Mutating a minibinder against very short patch repair endonuclease

Our target was the very short patch repair endonuclease of Alphaproteobacteria, a DNA mismatch repair enzyme. The site ran from its arginine-rich N-terminal region across an aromatic patch and the neighbouring loops.

Target sequence: MADIVDRQTRSRMMSGIRGKDTKPEMVLRRALHARGFRYRLHGKGVPGRPDMILAKHRAVIFVHGCFWHRHEGCRYATTPATQPEFWQAKFAANVRRDRAACEALMADGWRVATIWECALRKPNQVTATCAALVSWLATGAPSIEIGEGDIRDTE

The starting minibinder, 91 residues long: MSERERGLKILDKIIKKVERRVEERNSEVLKDFLEIIEDILEKVKKSEDEIKVKIEEIGNHLTGLITLENGKKLFFAVDLDLDDWEFEEEQ

Backbone model:
């Protein structure tokens, strides 16, 4: 009996996401680059595979989807009712992995920024998130977490 | 209606819902997701394999589980506002 999800189909599943950077991640990268910040997307020995590595500032940036990474209190971190054991286990594993990566990075002297996608859904949010991130990079503080509730446009 | 027939109808519903958004936004990301679902539907029809599909729409997310005849489970979530999706395979 042939596996419906063969190598070609599985490759398309991975390639479709990996081959086209997520919209929130790409928009944030472009905003930082436009402000003169330089980063790399890969680093040997850097736990957690952060989305951006700013070696000059000893900082890494994670851009987390609120659904998969369980942004607490967020309207976009919805919970499916079907197959609760799978979703609970998957979410718990993601949260554990994220926490472990952050702890390892900070223990190795990295500063860690966690940016939730809910802070990147609109252009005004991207601008405000980028400004908060740039300010944080200048302060030397060890970590920051930015979601939509943490940023304000010019109201 | 058999579980297979029900599952095939649910895949068709997913296709129609996503197709509408692809057309409205000219989204390449959602088009890639659509093509994966269409490929699964076509292969299951040809193989006559059993299939079970469950979906749920809450807010901006369409989530689902596709259970294949060999016992493999494909979990997915699509953010219909950000045109973002992911699959997770489990045995």
């Amino acid at each position: 009996m042939a596996d419906i999800v063969d190598r070609q189909t599985r490759s398309r599943m991975m390639s479709g996401i990996r081959g086209k950077d997520t919209k929130p991640e790409m928009v944030l990268r472009r905003a930082l680059h436009a402000r003169g910040f330089r980063y790399r997307l890969h680093g040997k020995g850097v736990p957690g595979r952060p989305d951006m590595i700013l070696a000059k500032h000893r900082a890494v940036i994670f851009v987390h989807g609120c659904f998969w990474h369980r942004h607490e209190g967020c309207r976009y971190a919805t919970t499916p009712a079907t197959q609760p054991e799978f979703w609970q286990a998957k979410f718990a594993a993601n949260v554990r992995r994220d926490r472990a990566a952050c702890e390892a990075l900070m223990a190795d002297g990295w500063r860690v920024a966690t940016i939730w996608e809910c802070a990147l859904r609109k252009p005004n949010q991207v601008t405000a998130t980028c400004a908060a991130l740039v300010s944080w990079l200048a302060t030397g503080a060890p970590s920051i977490e930015i979601g939509e509730g943490d940023i304000r446009d010019t109201e | 209606m058999s579980e297979r027939e029900r599952g095939l109808k649910i895949l068709d519903k997913i296709i129609k819902k996503v197709e509408r958004r692809v057309e409205e936004r000219n989204s390449e990301v959602l088009k890639d997701f659509l093509e994966i679902i269409e490929d699964i539907l076509e292969k299951v029809k040809k193989s006559e394999d059993e299939i079970k599909v469950k979906i749920e729409e809450i807010g901006n997310h369409l989530t689902g589980l596709i259970t294949l005849e060999n016992g493999k489970k494909l979990f997915f979530a699509v953010d219909l506002d950000l045109d973002d999706w992911e699959f997770e395979e489990e045995q």

Every structure and effect here came from computation, and none from experiment. Each mutant was made from the best binder so far, the incumbent, and mutations always refer to the binder.

1. We began with I36E/E56D/L65Q/E89K. I36 had touched the target's R12 and M13, E56 its P80–T82 loop, L65 its Q83 and E89 its R10. Afterwards, the binder was predicted to hold on more loosely than the incumbent. D56 kept the loop hydrogen bonds, but the binder shifted and its second helix lost contacts, perhaps for want of the nonpolar I36.

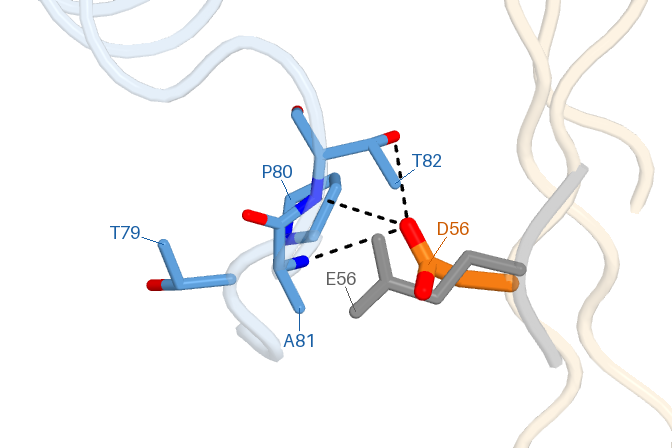
E56D beside target T79–T82, with the old side chain gray, the new one orange and target residues blue. Throughout, dashed lines are the polar contacts of just the one model drawn; the description keeps to bonds found in a majority of the models.

2. I36K/E56Y/L74E/E86D revisited two of those positions and changed L74, against target V5 and M13, and E86, against target W68. This mutant was expected to bind far less avidly. No reliable pose emerged; burying a charge at 74 may have contributed.

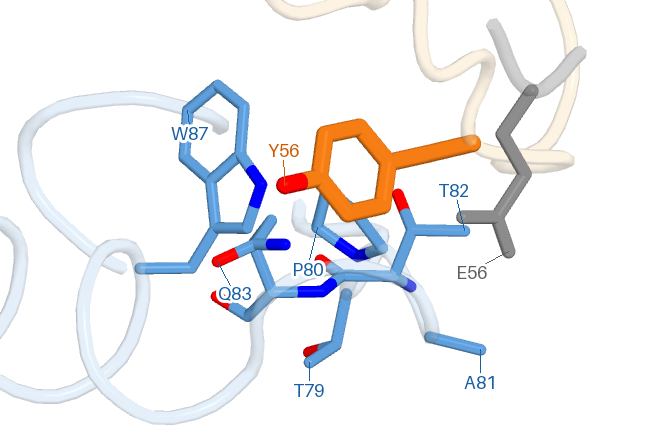
E56Y laid onto the earlier pose, near target P80, T82 and W87.

3. K73P/F75P/F76L/D79S altered the third strand, where F75 lay against target Q83, F86 and W87, and D79 paired with target R121. According to the model, binding decreased sharply. The binder found no dependable placement, possibly because prolines disrupted the strand's hydrogen bonding.

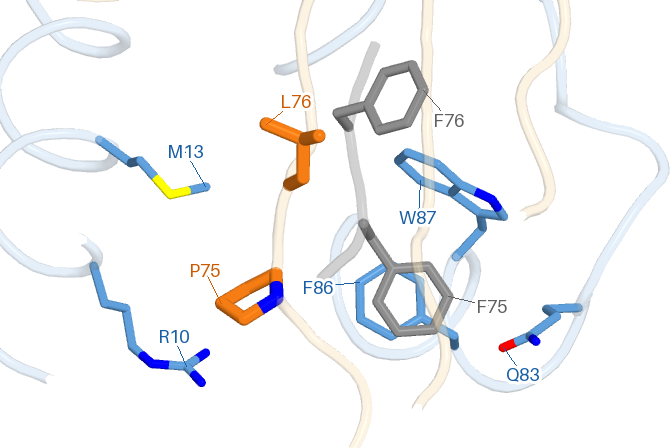
F75P/F76L near target Q83, F86 and W87.

4. D32T/E35N/D79K/E88M replaced acids paired with target K20, R12, R121 and K90, respectively. It left the predicted hold looser. K79 found target E117, and M88 rested on target W68 and K90, but these apparently could not replace the lost salt bridges.

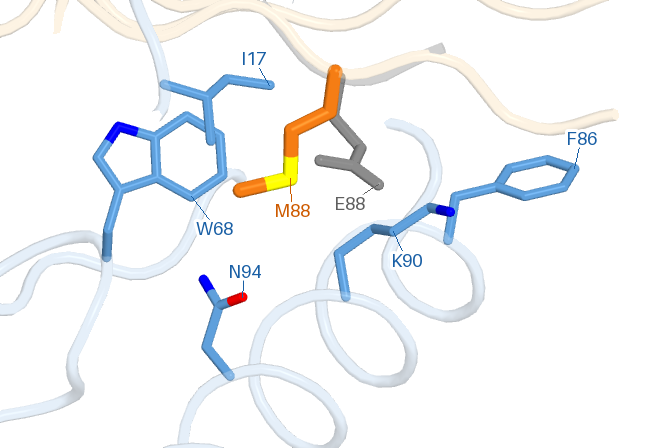
E88M near target W68, F86 and K90.

5. E56L/A77H/E88K changed the loop-binding E56, A77 on target F67 and W68, and the acid paired with target K90. It appeared to impair computed binding severely. Without a trustworthy pose the cause stayed uncertain, though leucine cannot make glutamate's side-chain hydrogen bonds.

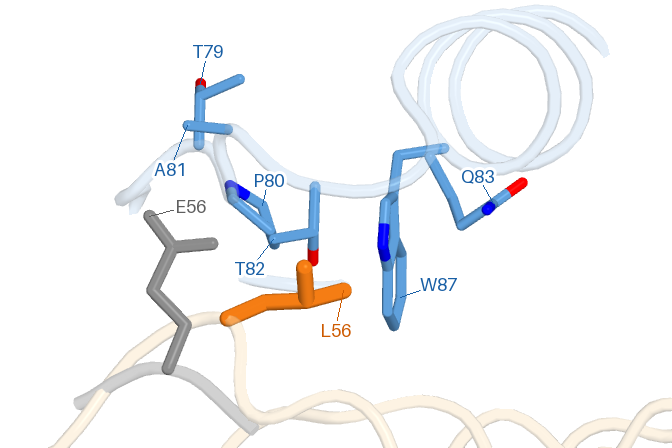
E56L laid onto the earlier pose, near target P80, A81 and T82.

6. E35Y/E56V/L68P/K73R again changed E56, along with residues touching target R12 and I4 and grazing target Q83. The binder was predicted to hold on much more loosely. Its placement was unresolved; lost loop bonds and a strand proline were both plausible causes.

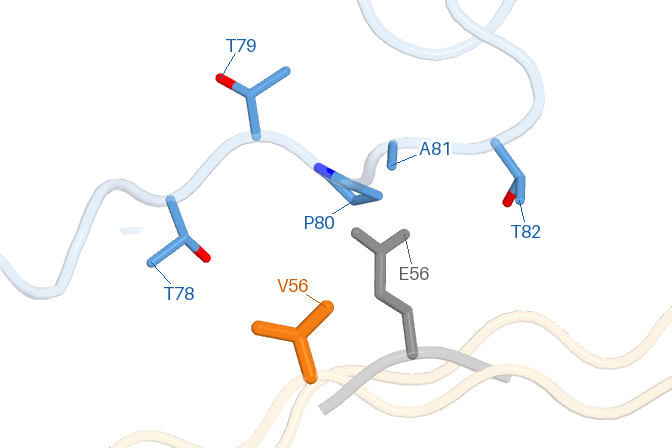
E56V beside target T78–T82.

7. In H61Q/A77Y, both original residues had rested on target F67, and A77 also on target W68. This mutant was expected to bind more avidly and became the incumbent. Q61 hydrogen-bonded to the target's T78 and Y76 backbone, while Y77 presumably covered the aromatic patch more fully than alanine had. Either could have supplied the gain.

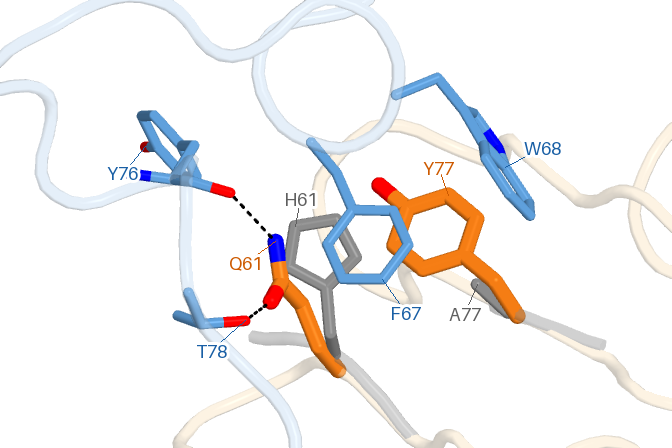
H61Q/A77Y with target F67, W68, Y76 and T78.

8. L68F/K72V/F75P/E86R changed the partners of the target's I4, its D3, its F86 and W87, and its W68 and K90, respectively. In the model, binding decreased. V72 lost the salt bridge to target D3, and R86 put positive charge beside target K90, suggesting an electrostatic cost.

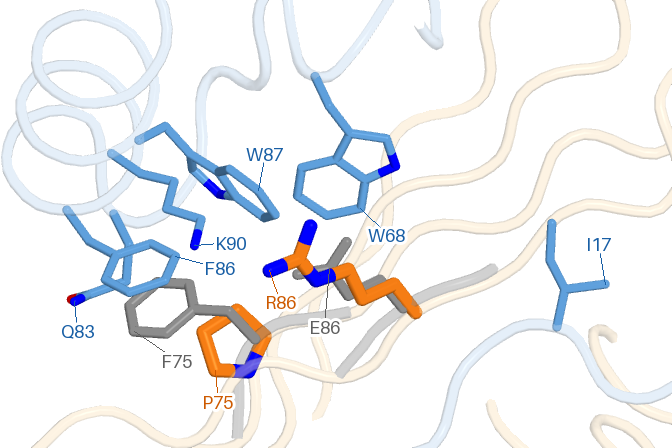
F75P/E86R near target W68, F86, W87 and K90.

9. Next came Q61Y/D81N/D83K. Q61 had bonded to target Y76 and T78, D81 to target Y76 and R121, and D83 had no regular partner. The predicted hold became far looser. No credible pose remained, perhaps because tyrosine crowded the loop or the added positive charge suited this basic surface poorly.

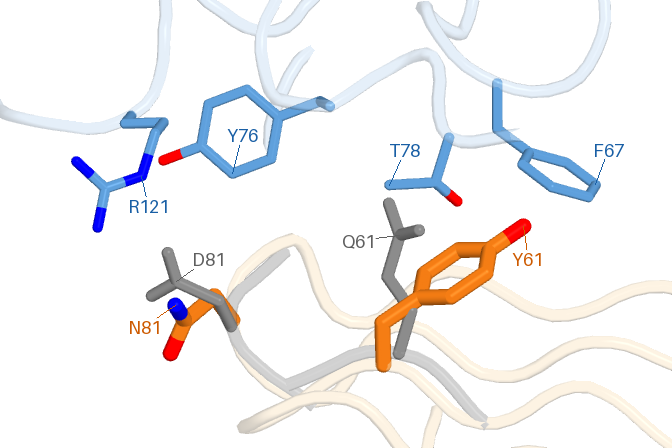
Q61Y/D81N laid onto the earlier pose, near target Y76, T78 and R121.

10. V44I/S47H/Y77I changed two helix residues near target I4 and the tyrosine on the aromatic patch. It appeared to impair modelled binding. H47 reached target A2, and I77 still touched the patch, though a branched side chain may have fitted less well than a ring.

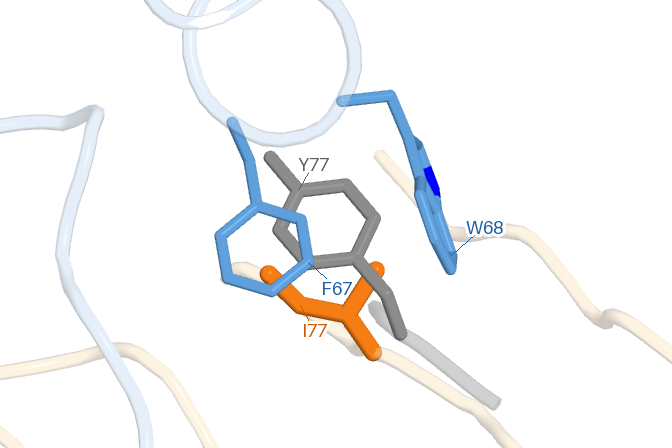
Y77I with target F67 and W68.

11. F87I/E89A altered the fourth strand, where F87 touched target M13 and E89 paired with target R10. The binder was predicted to hold on about as tightly as the incumbent, which stayed. New backbone hydrogen bonds to target I17 and M13 seemingly offset lost salt bridges and helix packing.

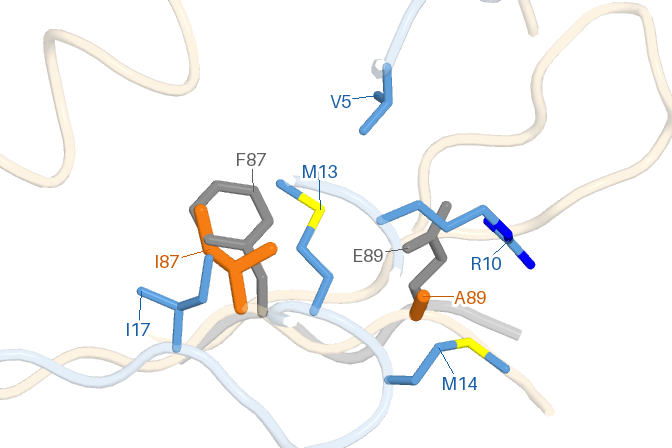
F87I/E89A near target R10, M13 and I17.

12. K54D/F87I/E89A repeated that pair and changed K54, which had no lasting target contact. This binder was expected to bind more avidly, and all three mutations were kept. D54 touched target T82 and hydrogen-bonded to target Q83. Since the pair alone had been neutral, K54D seemed decisive in this background.

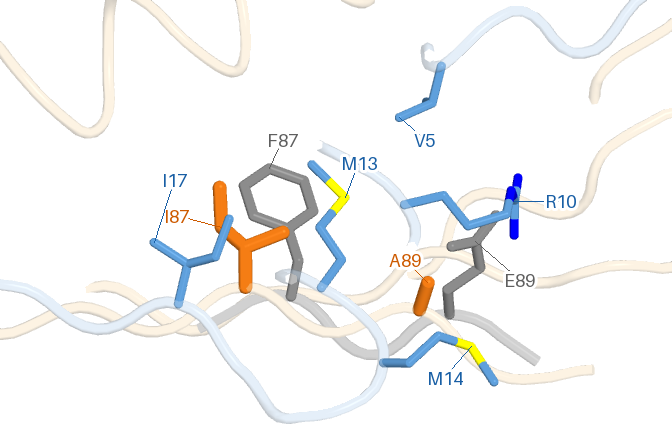
F87I/E89A near target M13, M14 and I17.

13. In K46E/F75A/D83E, the main contact at stake was F75, against target W68, F86, W87 and K90. According to the model, binding increased, giving a new incumbent. A75 still touched target F86 and W87, while E46 and E83 made little or no contact. The binder's E88 gained target K90 and R97, perhaps because alanine allowed a closer approach.

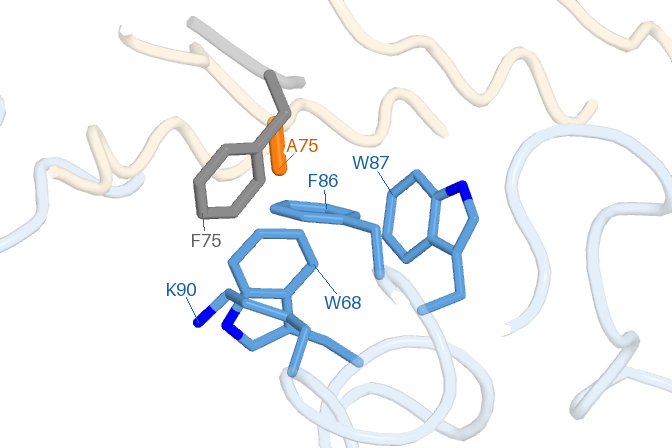
F75A with target W68, F86, W87 and K90.

14. K9E/I36E/N70S changed K9, which had no partner, I36 on target I17, and N70, which grazed target M1. It left the predicted hold much looser. E36 actually gained a salt bridge to target R12, and scattered losses elsewhere did not clearly explain so large a drop.

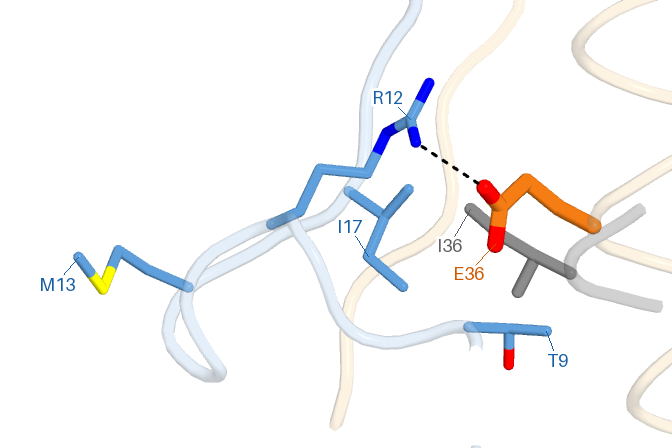
I36E near target R12, M13 and I17.

15. F76D/E83K changed residues that only brushed the target, F76 at its W68 and W87, and E83 at its T22 and K23. It appeared to impair computed binding greatly. No convincing pose emerged; aspartate may have destabilized the binder's fold, or lysine repelled target K23.

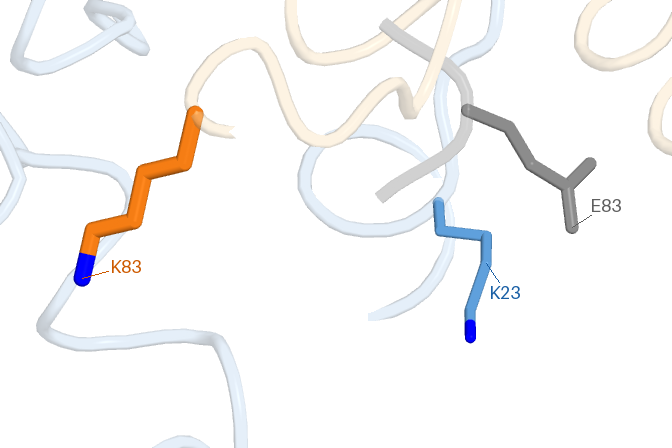
E83K laid onto the earlier pose, beside target K23.

16. I36E/T63P/L68F/D84S changed the partners of target I17, F67, I4 and T22, respectively; D84 also sat near the like-charged target E117. The binder was predicted to hold on more tightly and became the incumbent. In a shifted pose, E36 disengaged, P63 nestled against target F67, P80 and W87, and F68 met target M14. S84 hydrogen-bonded to target E117, plausibly relieving repulsion, though no mutation was tested alone.

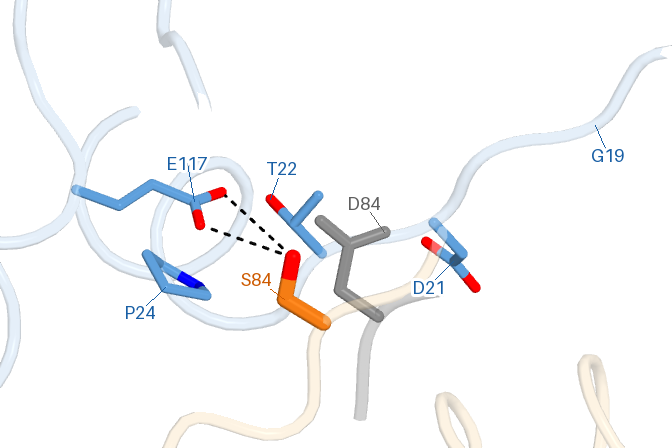
D84S near target T22, P24 and E117.

17. Then came L82D/S84Q/W85N. L82 had lain against target P24, E117 and R121, S84 had bonded to target E117, and W85 had covered target G19–D21. This mutant was expected to bind far less avidly. D82 paired with target R121, but the pose moved, Q84 lacked serine's hydrogen bond and N85 lost contact, suggesting that this corner needed its nonpolar bulk.

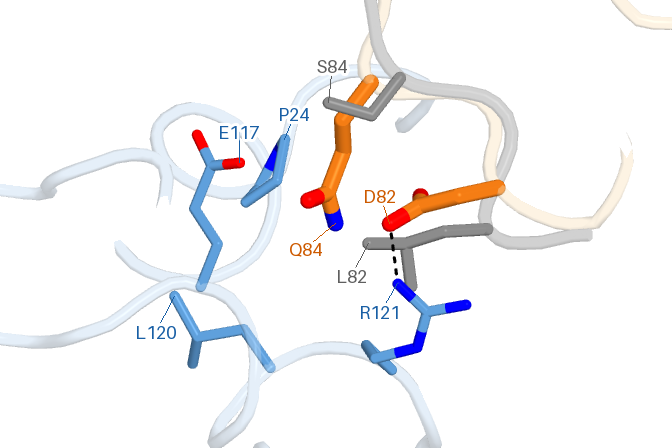
L82D/S84Q near target P24, E117 and R121, with the old binder laid onto the new pose.

The best design was therefore mutant 16, carrying I36E/K46E/K54D/H61Q/T63P/L68F/F75A/A77Y/D83E/D84S/F87I/E89A. It had a confidently modelled interface and was predicted to bind far better than the start.

Its sequence: MSERERGLKILDKIIKKVERRVEERNSEVLKDFLEEIEDILEKVKESEDEIKVDIEEIGNQLPGLITFENGKKLAFYVDLDLESWEIEAEQ

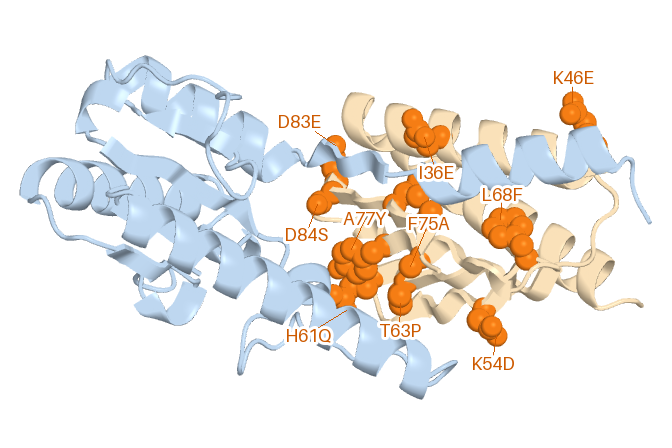
The final complex, with the target pale blue, the binder pale orange and side chains that differ from the start as orange spheres.

So what did this target want? At its aromatic patch of F67, W68, F86 and W87, the predictions favored a binder with tyrosine at 77 and compact residues at 63 and 75. Along the target's Y76–Q83 stretch, they favored hydrogen bonds from binder D54, E56 and Q61. The binder's fourth strand paired its backbone with target I17–K23, supported by the bulky L82 and W85, with neutral S84 beside target E117. Binder acids at 79, 81, 83, 88 and 90 met the target's lysines and arginines.

The predictions generally disfavored mutants that replaced binder E56, brought positive charge toward this basic surface, or put acids at the nonpolar positions 74, 76 and 82. Those mutations always came with others, so each warning remained an inference.